# Mutation questions for an antibody Fv against a Cytobacillus DUF7662 domain-containing protein

The target is the DUF7662 domain-containing protein from Cytobacillus, possibly one domain of it: MSNRNSKYEPLQNFLKFQKTKSIKMTFFEVEDILGFTLPKSAYEHEAWWDKSDSHTQSFAWKNAHFIAKPNLKEKKVEFVKHIED

The binder is an antibody Fv. Residues marked H: are in its heavy chain and L: in its light chain, each numbered sequentially along the chain shown; residues without a prefix are the target's. The starting design, and first working design, is: VH: DVQLQESGPSLVKPSQTLSLTCSVTGDSISNILWSWIRKFPGNRLEYMGFVYQDGSAEYNPSLKSRISITRDTSKNQYYLDLNSVTTEDTATYYCANHLGDYWGQGTLVTVSA VL: DIVLTQSPATLSVTPGNSVSLSCRASQSVRFFLHWYQQKSHESPRLLIKYTPMSASGIPSRFSGSGSGTDFTLSINSVETEDFGMYFCQQRVGRSFTFGGGTKLEIK

Structure prediction before any mutation:
């Protein structure tokens, strides 16, 4: 039982079920999975999507073994499978 | 834990506005996205729209000129207004969270002269 | 709009047998497809979200599969409480279109 109680856990659960190496999603689709809107910093800063341990949202893709690659101009993110990090 | 309850009139005359309230308990409506869905006679479901955390809304394009979804965070309620109704708007109306894992019981609204 | 076509419209089954329900989208929805169950006099119940994820508390006999335009809800060893309507819903377009439904009934 994971006990992070992160509001981003629904994204982690979604990514854990994915079997492909790459998943491209719009920010709207991410928000649909989460059930709430992403913060302004997710729309404005690529750093929000990095793998930093100081960013609690990053555990959603890190724990599912993905790296997030945002495209802020298109309001999209690509999650790429990365098992060894 | 989270419970939703629709309330409002069961009968509305054509050309009037259908107005419904969803009362939410067990969570703050400010935390997540909230939706309205209706079921027509004949078991057809239609997604109507949802309200964002900032109070703005997104609507099914088929309804965009007639629909308004609003909220009152102090009452923990959100609302549906559907203008200029016809008998084709007769349906059971549901409130639900946007993801769809919490639903109200539904309320039948009949549009009839 | 993305149109979802469910087939068959009615499916008769003897309890204990397994069934598959089809949902076909008019254009790709990738994995963004939900399945709901609705029994008489009840609200819809989310079964499968974002193919193939089970919703909380859903029995393991329900499973979702497919991607793109062709999706299947499988019910292994149907139980008497499973009879009712089943709807698919796409989560890509802003209309969040539902399919027309499949009625699962006792044979």
């Amino acid at each position: 039982m994971s006990n992070r109680n992160s509001k981003y856990e629904p994204l982690q659960n979604f990514l854990k079920f994915q079997k492909t190496k790459s998943i491209k999603m719009t920010f709207f689709e991410v928000e649909d999975i989460l059930g709430f809107t992403l913060p302004k910093s997710a729309y404005e800063h690529e750093a929000w999507w990095d793998k930093s341990d100081s960013h609690t949202q990053s555990f959603a893709w890190k724990n599912a073994h993905f790296i997030a690659k945002p495209n802020l101009k298109e309001k999209k993110v690509e999650f790429v499978k990365h098992i060894e990090d | 834990d989270v419970q939703l309850q629709e309330s409002g009139p069961s009968l509305v005359k054509p050309s009037q506005t259908l107005s419904l309230t969803c009362s939410v308990t067990g969570d703050s409506i400010s935390n997540i996205l909230w939706s309205w869905i209706r079921k027509f006679p004949g078991n057809r479901l239609e997604y109507m729209g949802f309200v964002y955390q900032d109070g703005s809304a997104e609507y099914n394009p088929s309804l965009k000129s007639r629909i308004s979804i609003t909220r009152d965070t102090s009452k923990n309620q959100y609302y549906l207004d559907l203008n200029s109704v016809t008998t084709e708007d007769t349906a059971t109306y549901y409130c639900a969270n946007h993801l769809g894992d919490y639903w109200g019981q539904g309320t039948l609204v009949t549009v009839s002269a | 709009d993305i149109v979802l076509t469910q087939s068959p419209a009615t499916l008769s089954v003897t309890p204990g047998n397994s069934v598959s329900l089809s949902c076909r989208a008019s254009q790709s929805v990738r994995f963004f497809l939900h399945w709901y169950q609705q029994k008489s006099h009840e609200s819809p119940r989310l079964l499968i979200k974002y193919t193939p994820m089970s919703a909380s508390g859903i029995p393991s006999r329900f499973s979702g599969s497919g991607s793109g335009t062709d999706f299947t809800l499988s019910i292994n060893s149907v139980e008497t409480e499973d009879f009712g309507m089943y709807f698919c819903q796409q989560r890509v377009g802003r209309s969040f279109t539902f399919g027309g439904g499949t009625k699962l009934e006792i044979k």

Nothing described here was made or tested in a laboratory: the structures and the effects on binding are all computed predictions.

## L:F32H

Q: L:F32 sits in CDR-L1, where its ring lies against the target's F14, M25 and E29. Should I prioritize L:F32H when choosing which binders to make?

A: No particular reason to; predicted binding is about the same, and the working design stays as it was. L:H32 gives up F14 and M25 but hydrogen-bonds to E29, while neighboring L:F31 picks up contacts with F14 and I23. The new polar contact probably offsets the lost greasy ones.

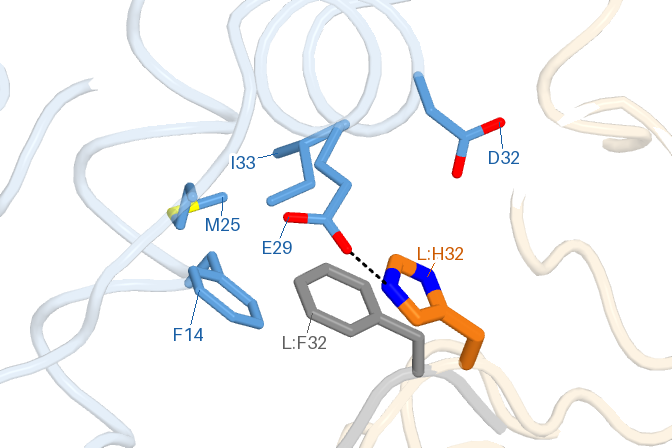
Close-up of L:F32H, with the old side chain in gray, the new one in orange and the target's F14, M25, E29, D32 and I33 in blue. Here and below, any dashes link polar atoms that lie close in one sampled model; the text goes by what most predictions agree on, which may be fewer bonds.

## H:L99Q

Q: H:L99, in CDR-H3, only grazes the target's D32. Does H:L99Q hurt the binder's binding?

A: No, it is predicted to help, and H:Q99 is carried forward into the working design. The new side chain hydrogen-bonds to the backbone of I33 and rests against G35. A polar amide can likely use exposed backbone here in a way that leucine cannot.

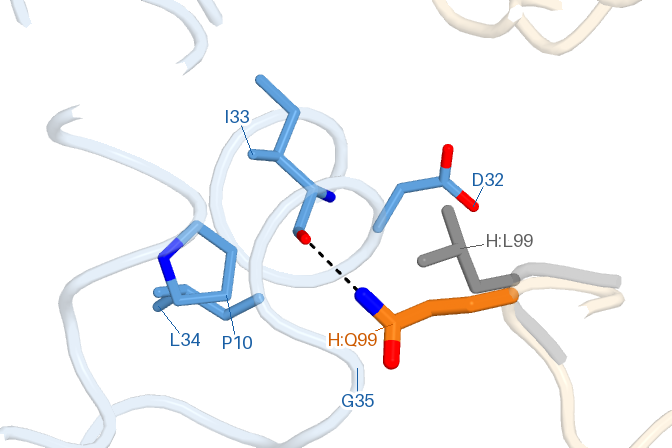
Close-up of H:L99Q beside the target's P10, D32, I33, L34 and G35.

## L:R94S

Q: L:R94 is in CDR-L3 and lies along the target's F28. I'd be very thankful if you could tell me whether the L:R94S variant loses or gains affinity relative to the working design.

A: Neither, as far as the prediction can tell; the two come out about level, and L:R94 is kept. L:S94 makes no lasting contact with the target, and L:Y50 also loses its packing against D32. The arginine's contact with F28 therefore seems to contribute little.

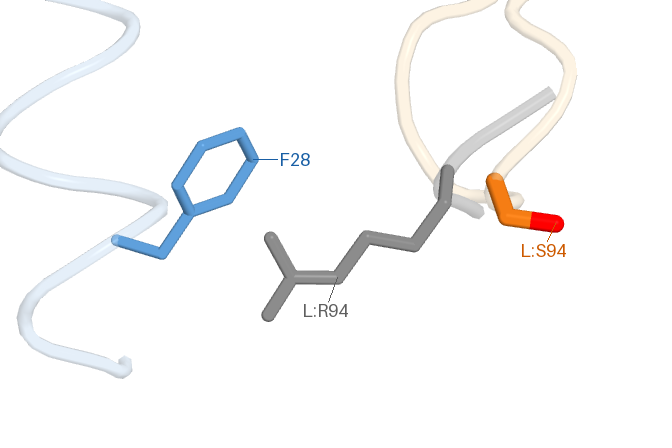
Close-up of L:R94S beside the target's F28.

## H:Q53V with L:F32W

Q: This variant has two mutations. H:Q53, in CDR-H2, lies against the target's F36 and hydrogen-bonds to both the side chain and the backbone of T37. L:F32, in CDR-L1, touches M25 and E29. Does the pair weaken or strengthen the association of the binder with the target?

A: It weakens it, by prediction, so neither mutation is kept. L:W32 actually reaches more of the target, touching F14, M25, E29 and I33, but H:V53 holds nothing steadily. Valine cannot replace glutamine's hydrogen bonds, which may be the main cost, though the pair was not separated.

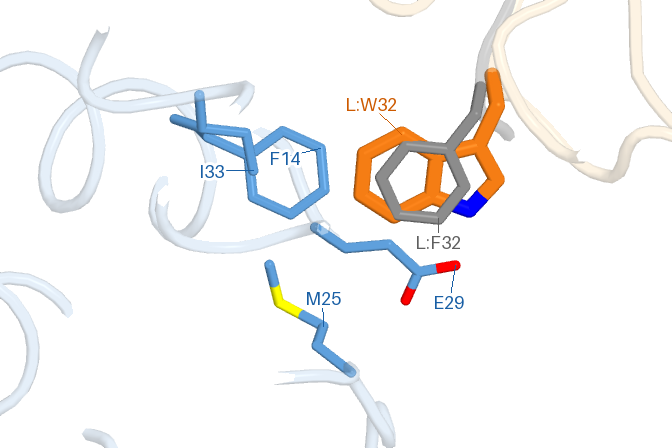
Close-up of L:F32W beside the target's F14, M25, E29 and I33.

## H:Y52F with L:R30Y

Q: Here H:Y52, in CDR-H2, sits against the target's T37, and L:R30, in CDR-L1, forms a salt bridge with E29 and a hydrogen bond to the backbone of K24. Does the variant with both mutations represent an improvement in binding to the target?

A: No, it is a predicted regression, and the working design stands. H:F52 still rests against T37, whereas L:Y30 finds no stable partner. Losing the positive charge opposite E29 is the likelier cause, but two changes made together cannot settle it.

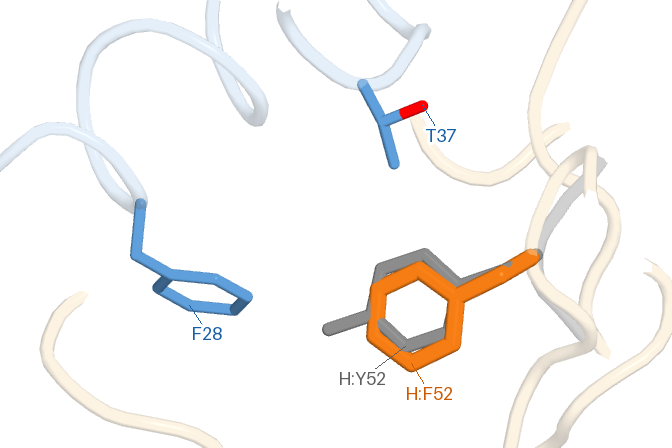
Close-up of H:Y52F beside the target's F28 and T37.

## H:H98Y with H:Q99F

Q: Both mutations fall in CDR-H3. H:H98 hydrogen-bonds to the target's D32, and H:Q99 hydrogen-bonds to the backbone of I33 while touching G35. Should I prioritize this variant when choosing which binders to make?

A: No, put it well down the list; predicted binding falls by a large margin, and both original residues stay. The model does not place this variant reliably on the target, so there are no new contacts to read. The cause, and each mutation's share of it, remain open.

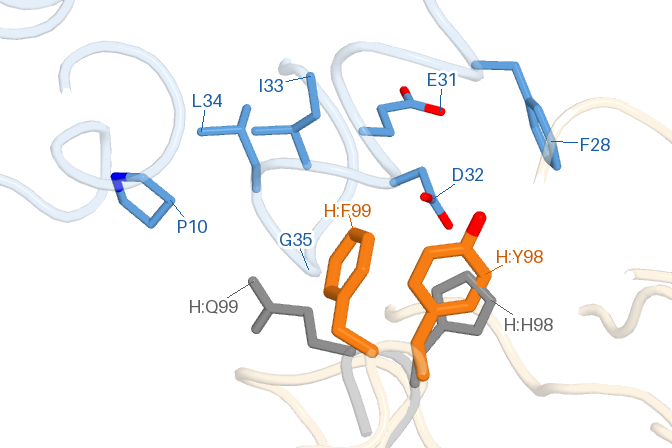
Close-up of H:H98Y and H:Q99F, with the variant laid onto the earlier design's pose, beside the target's P10, F28, E31, D32, I33, L34 and G35.

## H:Q53S with L:R94L

Q: H:Q53, in CDR-H2, touches the target's F36 and hydrogen-bonds to T37 through both its side chain and its backbone. L:R94, in CDR-L3, lies on F28. Does changing both hurt the binder's binding?

A: Yes, the prediction is worse binding, and the working design is unchanged. L:L94 keeps its place on F28, but H:S53 does no more than brush T37. Serine is probably too short to do glutamine's work, although the pairing leaves some doubt about which mutation costs more.

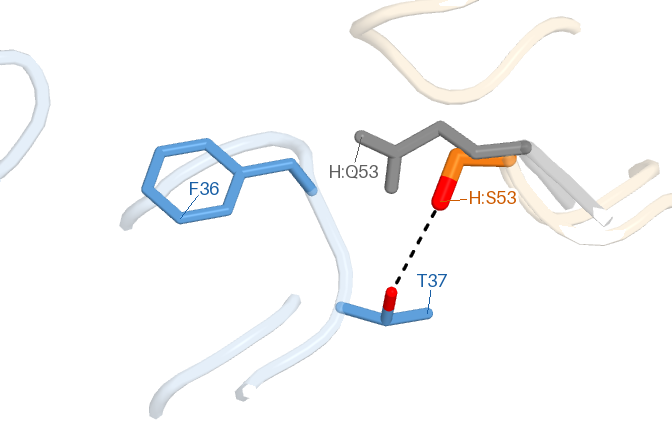
Close-up of H:Q53S beside the target's F36 and T37.

## H:Q53D with H:Q99L

Q: H:Q53 has the same contacts with the target's F36 and T37 as before. H:Q99, in CDR-H3, hydrogen-bonds to the backbone of I33 and touches G35; this mutation returns it to the starting leucine. I'd be very thankful if you could tell me whether the variant loses or gains affinity relative to the working design.

A: It is predicted to lose affinity, and neither mutation is adopted. H:D53 keeps a hydrogen bond to T37 but loses the contact with F36 and the bond to T37's backbone. H:L99 has no steady contact. Undoing the earlier gain at H:99 probably accounts for part of the loss; the share due to H:D53 is unknown.

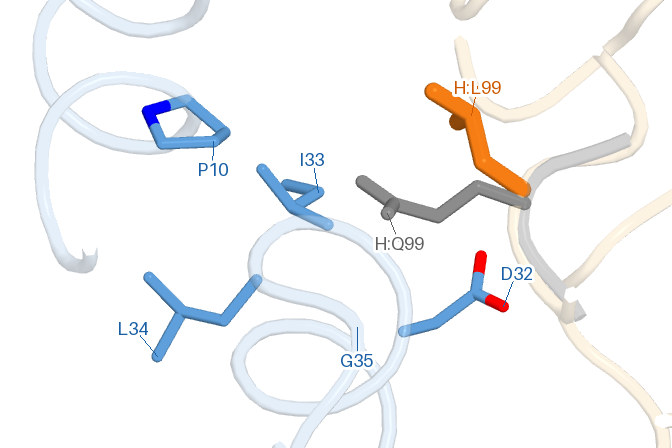
Close-up of H:Q99L beside the target's P10, D32, I33, L34 and G35.

## L:R30M

Q: L:R30, in CDR-L1, pairs its charge with the target's E29 and hydrogen-bonds to the backbone of K24. Does the L:R30M variant weaken or strengthen the association of the binder with the target?

A: It is predicted to weaken it, so the arginine stays. L:M30 makes only fleeting contact with I23 and K24. Methionine is long but uncharged, so it cannot form the salt bridge with E29, and with only this residue changed, the loss can be traced to this position.

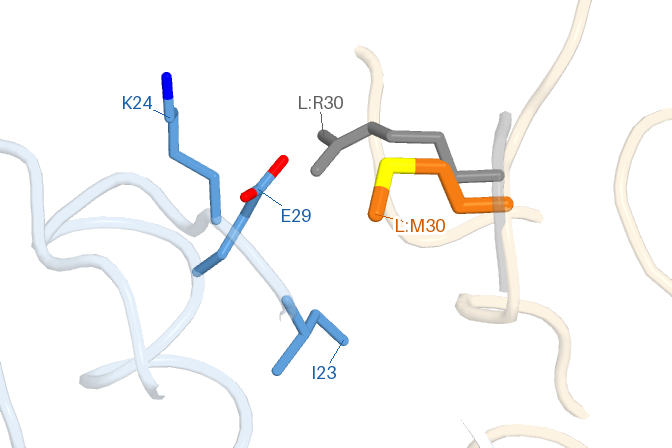
Close-up of L:R30M beside the target's I23, K24 and E29.

## L:Y50N

Q: L:Y50, in CDR-L2, touches the target's F14, D32 and I33, and its side chain hydrogen-bonds to D32 and to the backbone of D32 and I33. Does the L:Y50N variant represent an improvement in binding to the target?

A: No, the prediction is a regression, and L:Y50 remains. L:N50 keeps only the contact with F14. L:F31 and L:F32 move onto F14, and L:F31 onto I23, without making up the difference. Asparagine is polar but smaller and has no ring, so it likely cannot cover the same ground.

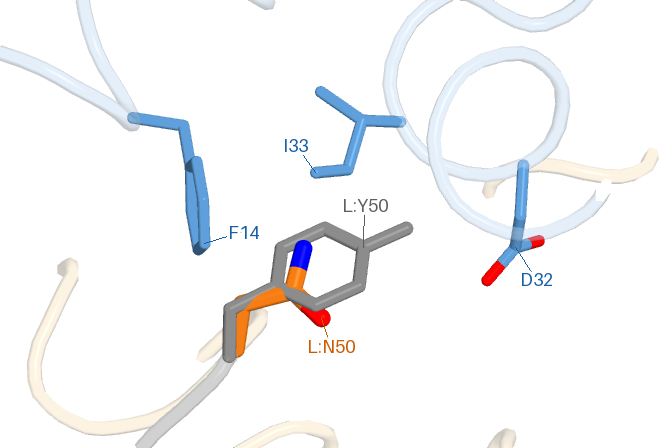
Close-up of L:Y50N beside the target's F14, D32 and I33.

## L:Y50R

Q: The same tyrosine, with the same contacts to the target's F14, D32 and I33, now becomes arginine. Should I prioritize L:Y50R when choosing which binders to make?

A: No, rank it low; predicted binding drops sharply, and the tyrosine is kept. A positive charge near D32 might sound attractive, but the model finds no dependable placement for this variant. Without trustworthy contacts, the reason for the drop cannot be read from the structure.

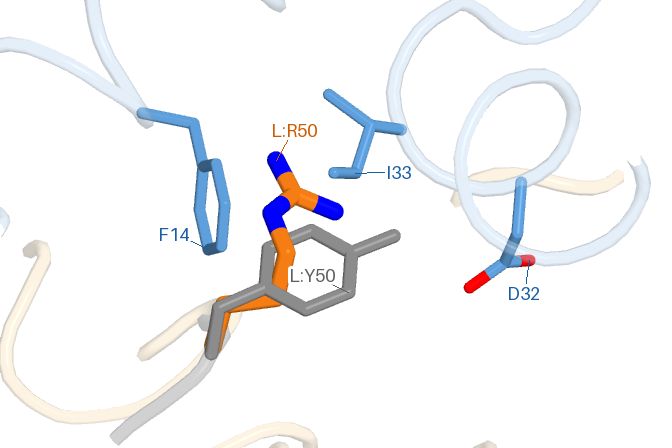
Close-up of L:Y50R beside the target's F14, D32 and I33.

## L:F96A

Q: L:F96, in CDR-L3, has its ring against the target's F28. Does L:F96A hurt the binder's binding?

A: No, predicted binding is essentially unchanged, and the working design keeps L:F96. L:A96 touches nothing steadily, but the surroundings adjust: H:Y52 shifts from T37 to F28, H:Q53 rests against T37, and H:Q99 hydrogen-bonds to the backbone of D32. These gains may cover for the missing ring.

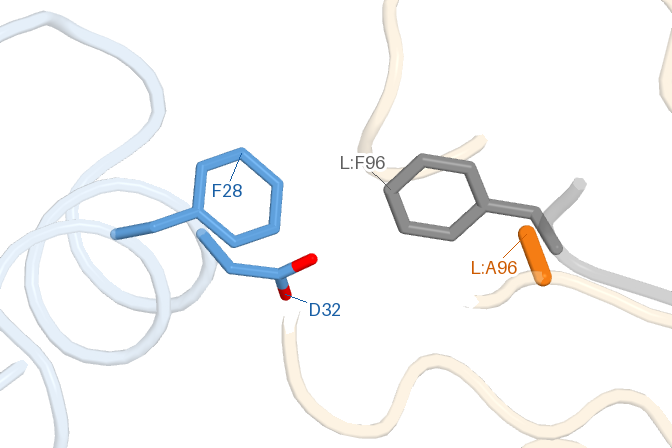
Close-up of L:F96A beside the target's F28 and D32.

## L:Y50K

Q: L:Y50 is changed once more, this time to lysine, putting at stake its contacts with the target's F14, D32 and I33. I'd be very thankful if you could tell me whether the variant loses or gains affinity relative to the working design.

A: It loses a great deal of affinity, according to the prediction, and L:Y50 stays. Again the model cannot settle the variant on the target, so no contacts explain the result. Lysine does lack the aromatic ring, as do the other replacements tried here.

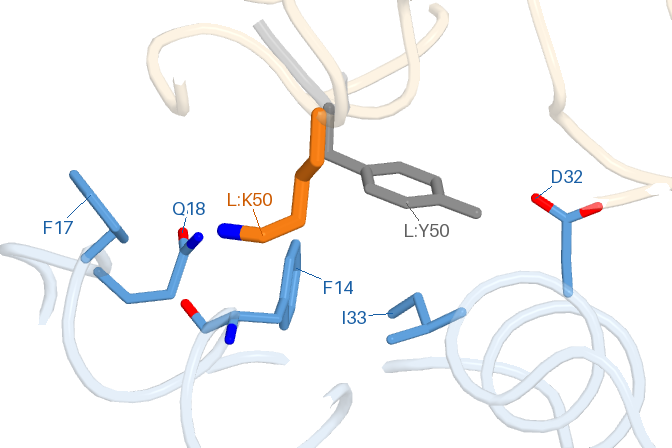
Close-up of L:Y50K, with the variant laid onto the earlier design's pose, beside the target's F14, F17, Q18, D32 and I33.

## L:P52S with L:V92A

Q: L:P52, in CDR-L2, skims the target's F17, and L:V92, in CDR-L3, skims E29. Does this double variant weaken or strengthen the association of the binder with the target?

A: It is predicted to strengthen it, and both mutations join the working design. L:S52 now sits firmly against F17, while L:A92 has no lasting contact. Elsewhere, H:Q99 adds a hydrogen bond to the backbone of L34, and L:F31 settles on F14 and I23. These contacts fit the gain, but they do not show which mutation earned it.

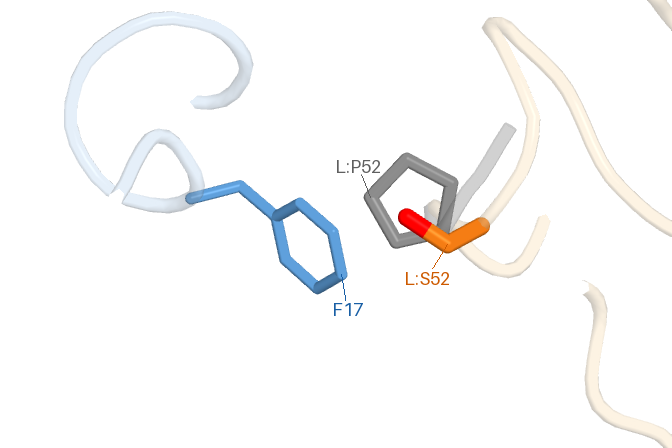
Close-up of L:P52S beside the target's F17.

## L:G93Q

Q: L:G93, in CDR-L3, has no steady contact with the target. Does the L:G93Q variant represent an improvement in binding to the target?

A: No; predicted binding is neither clearly better nor clearly worse, and the glycine is retained. L:Q93 does not reach the target steadily either, which is probably why so little changes.

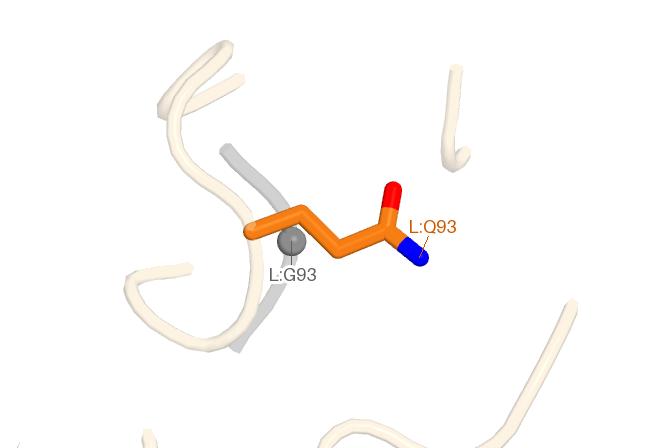
Close-up of L:G93Q, where no target residue is close enough to be drawn.

## H:L33Q with L:F32R

Q: H:L33, in CDR-H1, shares a backbone-to-backbone hydrogen bond with the target's G35 and lies against G35 and F36. L:F32, in CDR-L1, touches E29. Should I prioritize the variant carrying both mutations when choosing which binders to make?

A: No, leave it aside; predicted binding falls far below the working design, which is unchanged. Yet H:Q33 keeps all of those contacts, and L:R32 gains a salt bridge with E29 and touches F28. H:Q99 loses its bond to the backbone of L34, and L:R94 leaves F28, but these losses seem too small to explain so large a fall.

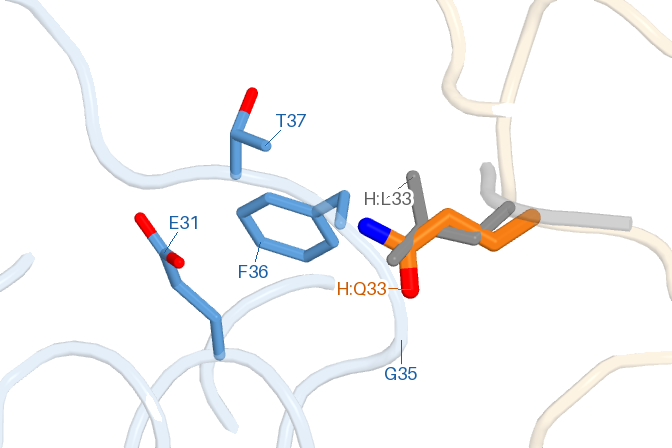
Close-up of H:L33Q beside the target's E31, G35, F36 and T37.

## H:H98F

Q: H:H98, in CDR-H3, hydrogen-bonds to the target's D32. Does H:H98F hurt the binder's binding?

A: No, it is predicted to help, and H:F98 enters the working design. The hydrogen bond goes, but the new ring lies against both F28 and D32, and H:I32 comes to rest on G35. Aromatic contact with F28 is probably worth more here than the polar contact it replaces.

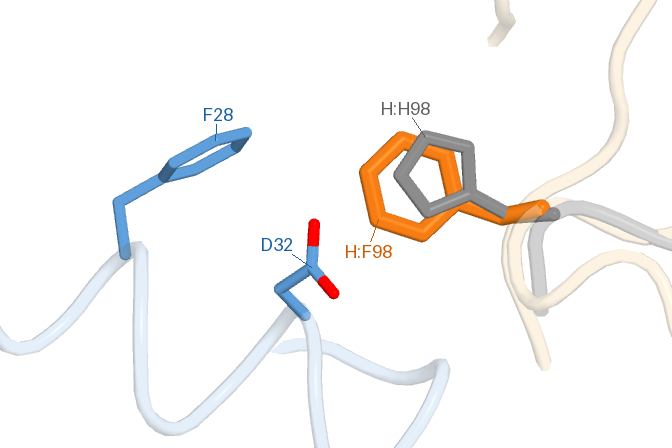
Close-up of H:H98F beside the target's F28 and D32.

## H:L33H

Q: H:L33, in CDR-H1, still shares its backbone hydrogen bond with the target's G35 and lies against F36. I'd be very thankful if you could tell me whether the H:L33H variant loses or gains affinity relative to the working design.

A: Neither a clear loss nor a clear gain is predicted, so H:L33 stays. H:H33 keeps the backbone bond and touches both G35 and F36. L:F32 and L:R91 add contacts with D32, while H:F50, H:F98 and L:F96 lose theirs with F28. These shifts may roughly cancel.

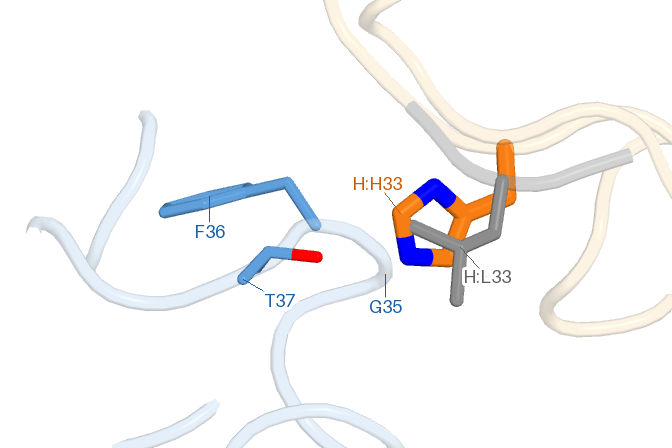
Close-up of H:L33H beside the target's G35, F36 and T37.

## The best design

The overall best is the working design carrying H:L99Q, L:P52S, L:V92A and H:H98F, and its predicted binding is far better than that of the starting design: VH: DVQLQESGPSLVKPSQTLSLTCSVTGDSISNILWSWIRKFPGNRLEYMGFVYQDGSAEYNPSLKSRISITRDTSKNQYYLDLNSVTTEDTATYYCANFQGDYWGQGTLVTVSA VL: DIVLTQSPATLSVTPGNSVSLSCRASQSVRFFLHWYQQKSHESPRLLIKYTSMSASGIPSRFSGSGSGTDFTLSINSVETEDFGMYFCQQRAGRSFTFGGGTKLEIK

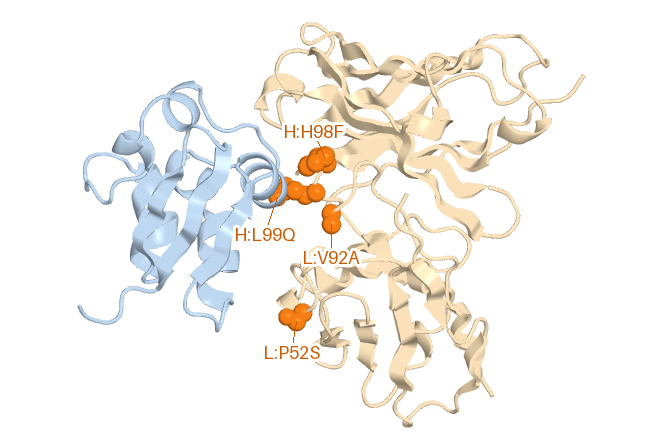
The whole final complex, with the target in pale blue, the binder in pale orange and the side chains that differ from the start as orange spheres.

## What this target wants from a binder

Q: Which positions carry the interface, what should each one hold, and what is best avoided?

A: The predictions favor a binder that grips the helix around F28 to L34 and the loop from G35 to T37. L:50 is the clearest case: tyrosine combines a ring with hydrogen bonds near D32 and I33, and asparagine, arginine and lysine each do worse alone. L:30 favors arginine, whose charge meets E29; methionine alone is worse, and tyrosine is worse in a pair.

In CDR-H3, H:99 favors a polar side chain that can bond to the backbone of I33 and L34, and H:98 favors phenylalanine against F28 and D32. Tyrosine at H:98 was tried only alongside H:Q99F, so the failure of that pair does not rule it out. H:53 appears to favor glutamine, which serves both F36 and T37; valine, serine and aspartate all came in losing pairs, so that lesson is less certain.

Other positions look more forgiving. L:F96A, L:R94S, L:G93Q, L:F32H and H:L33H each leave predicted binding about level. Serine at L:52 fits well against F17, though its benefit cannot be separated from that of L:V92A. L:R91, which forms a salt bridge with D32, was never varied, so its importance is only suggested by its contact.

What the predictions advise against is trading L:Y50 for a positive charge, removing the charge at L:30, or judging a mutation by its contacts alone: H:L33Q with L:F32R looks well connected and still falls far behind.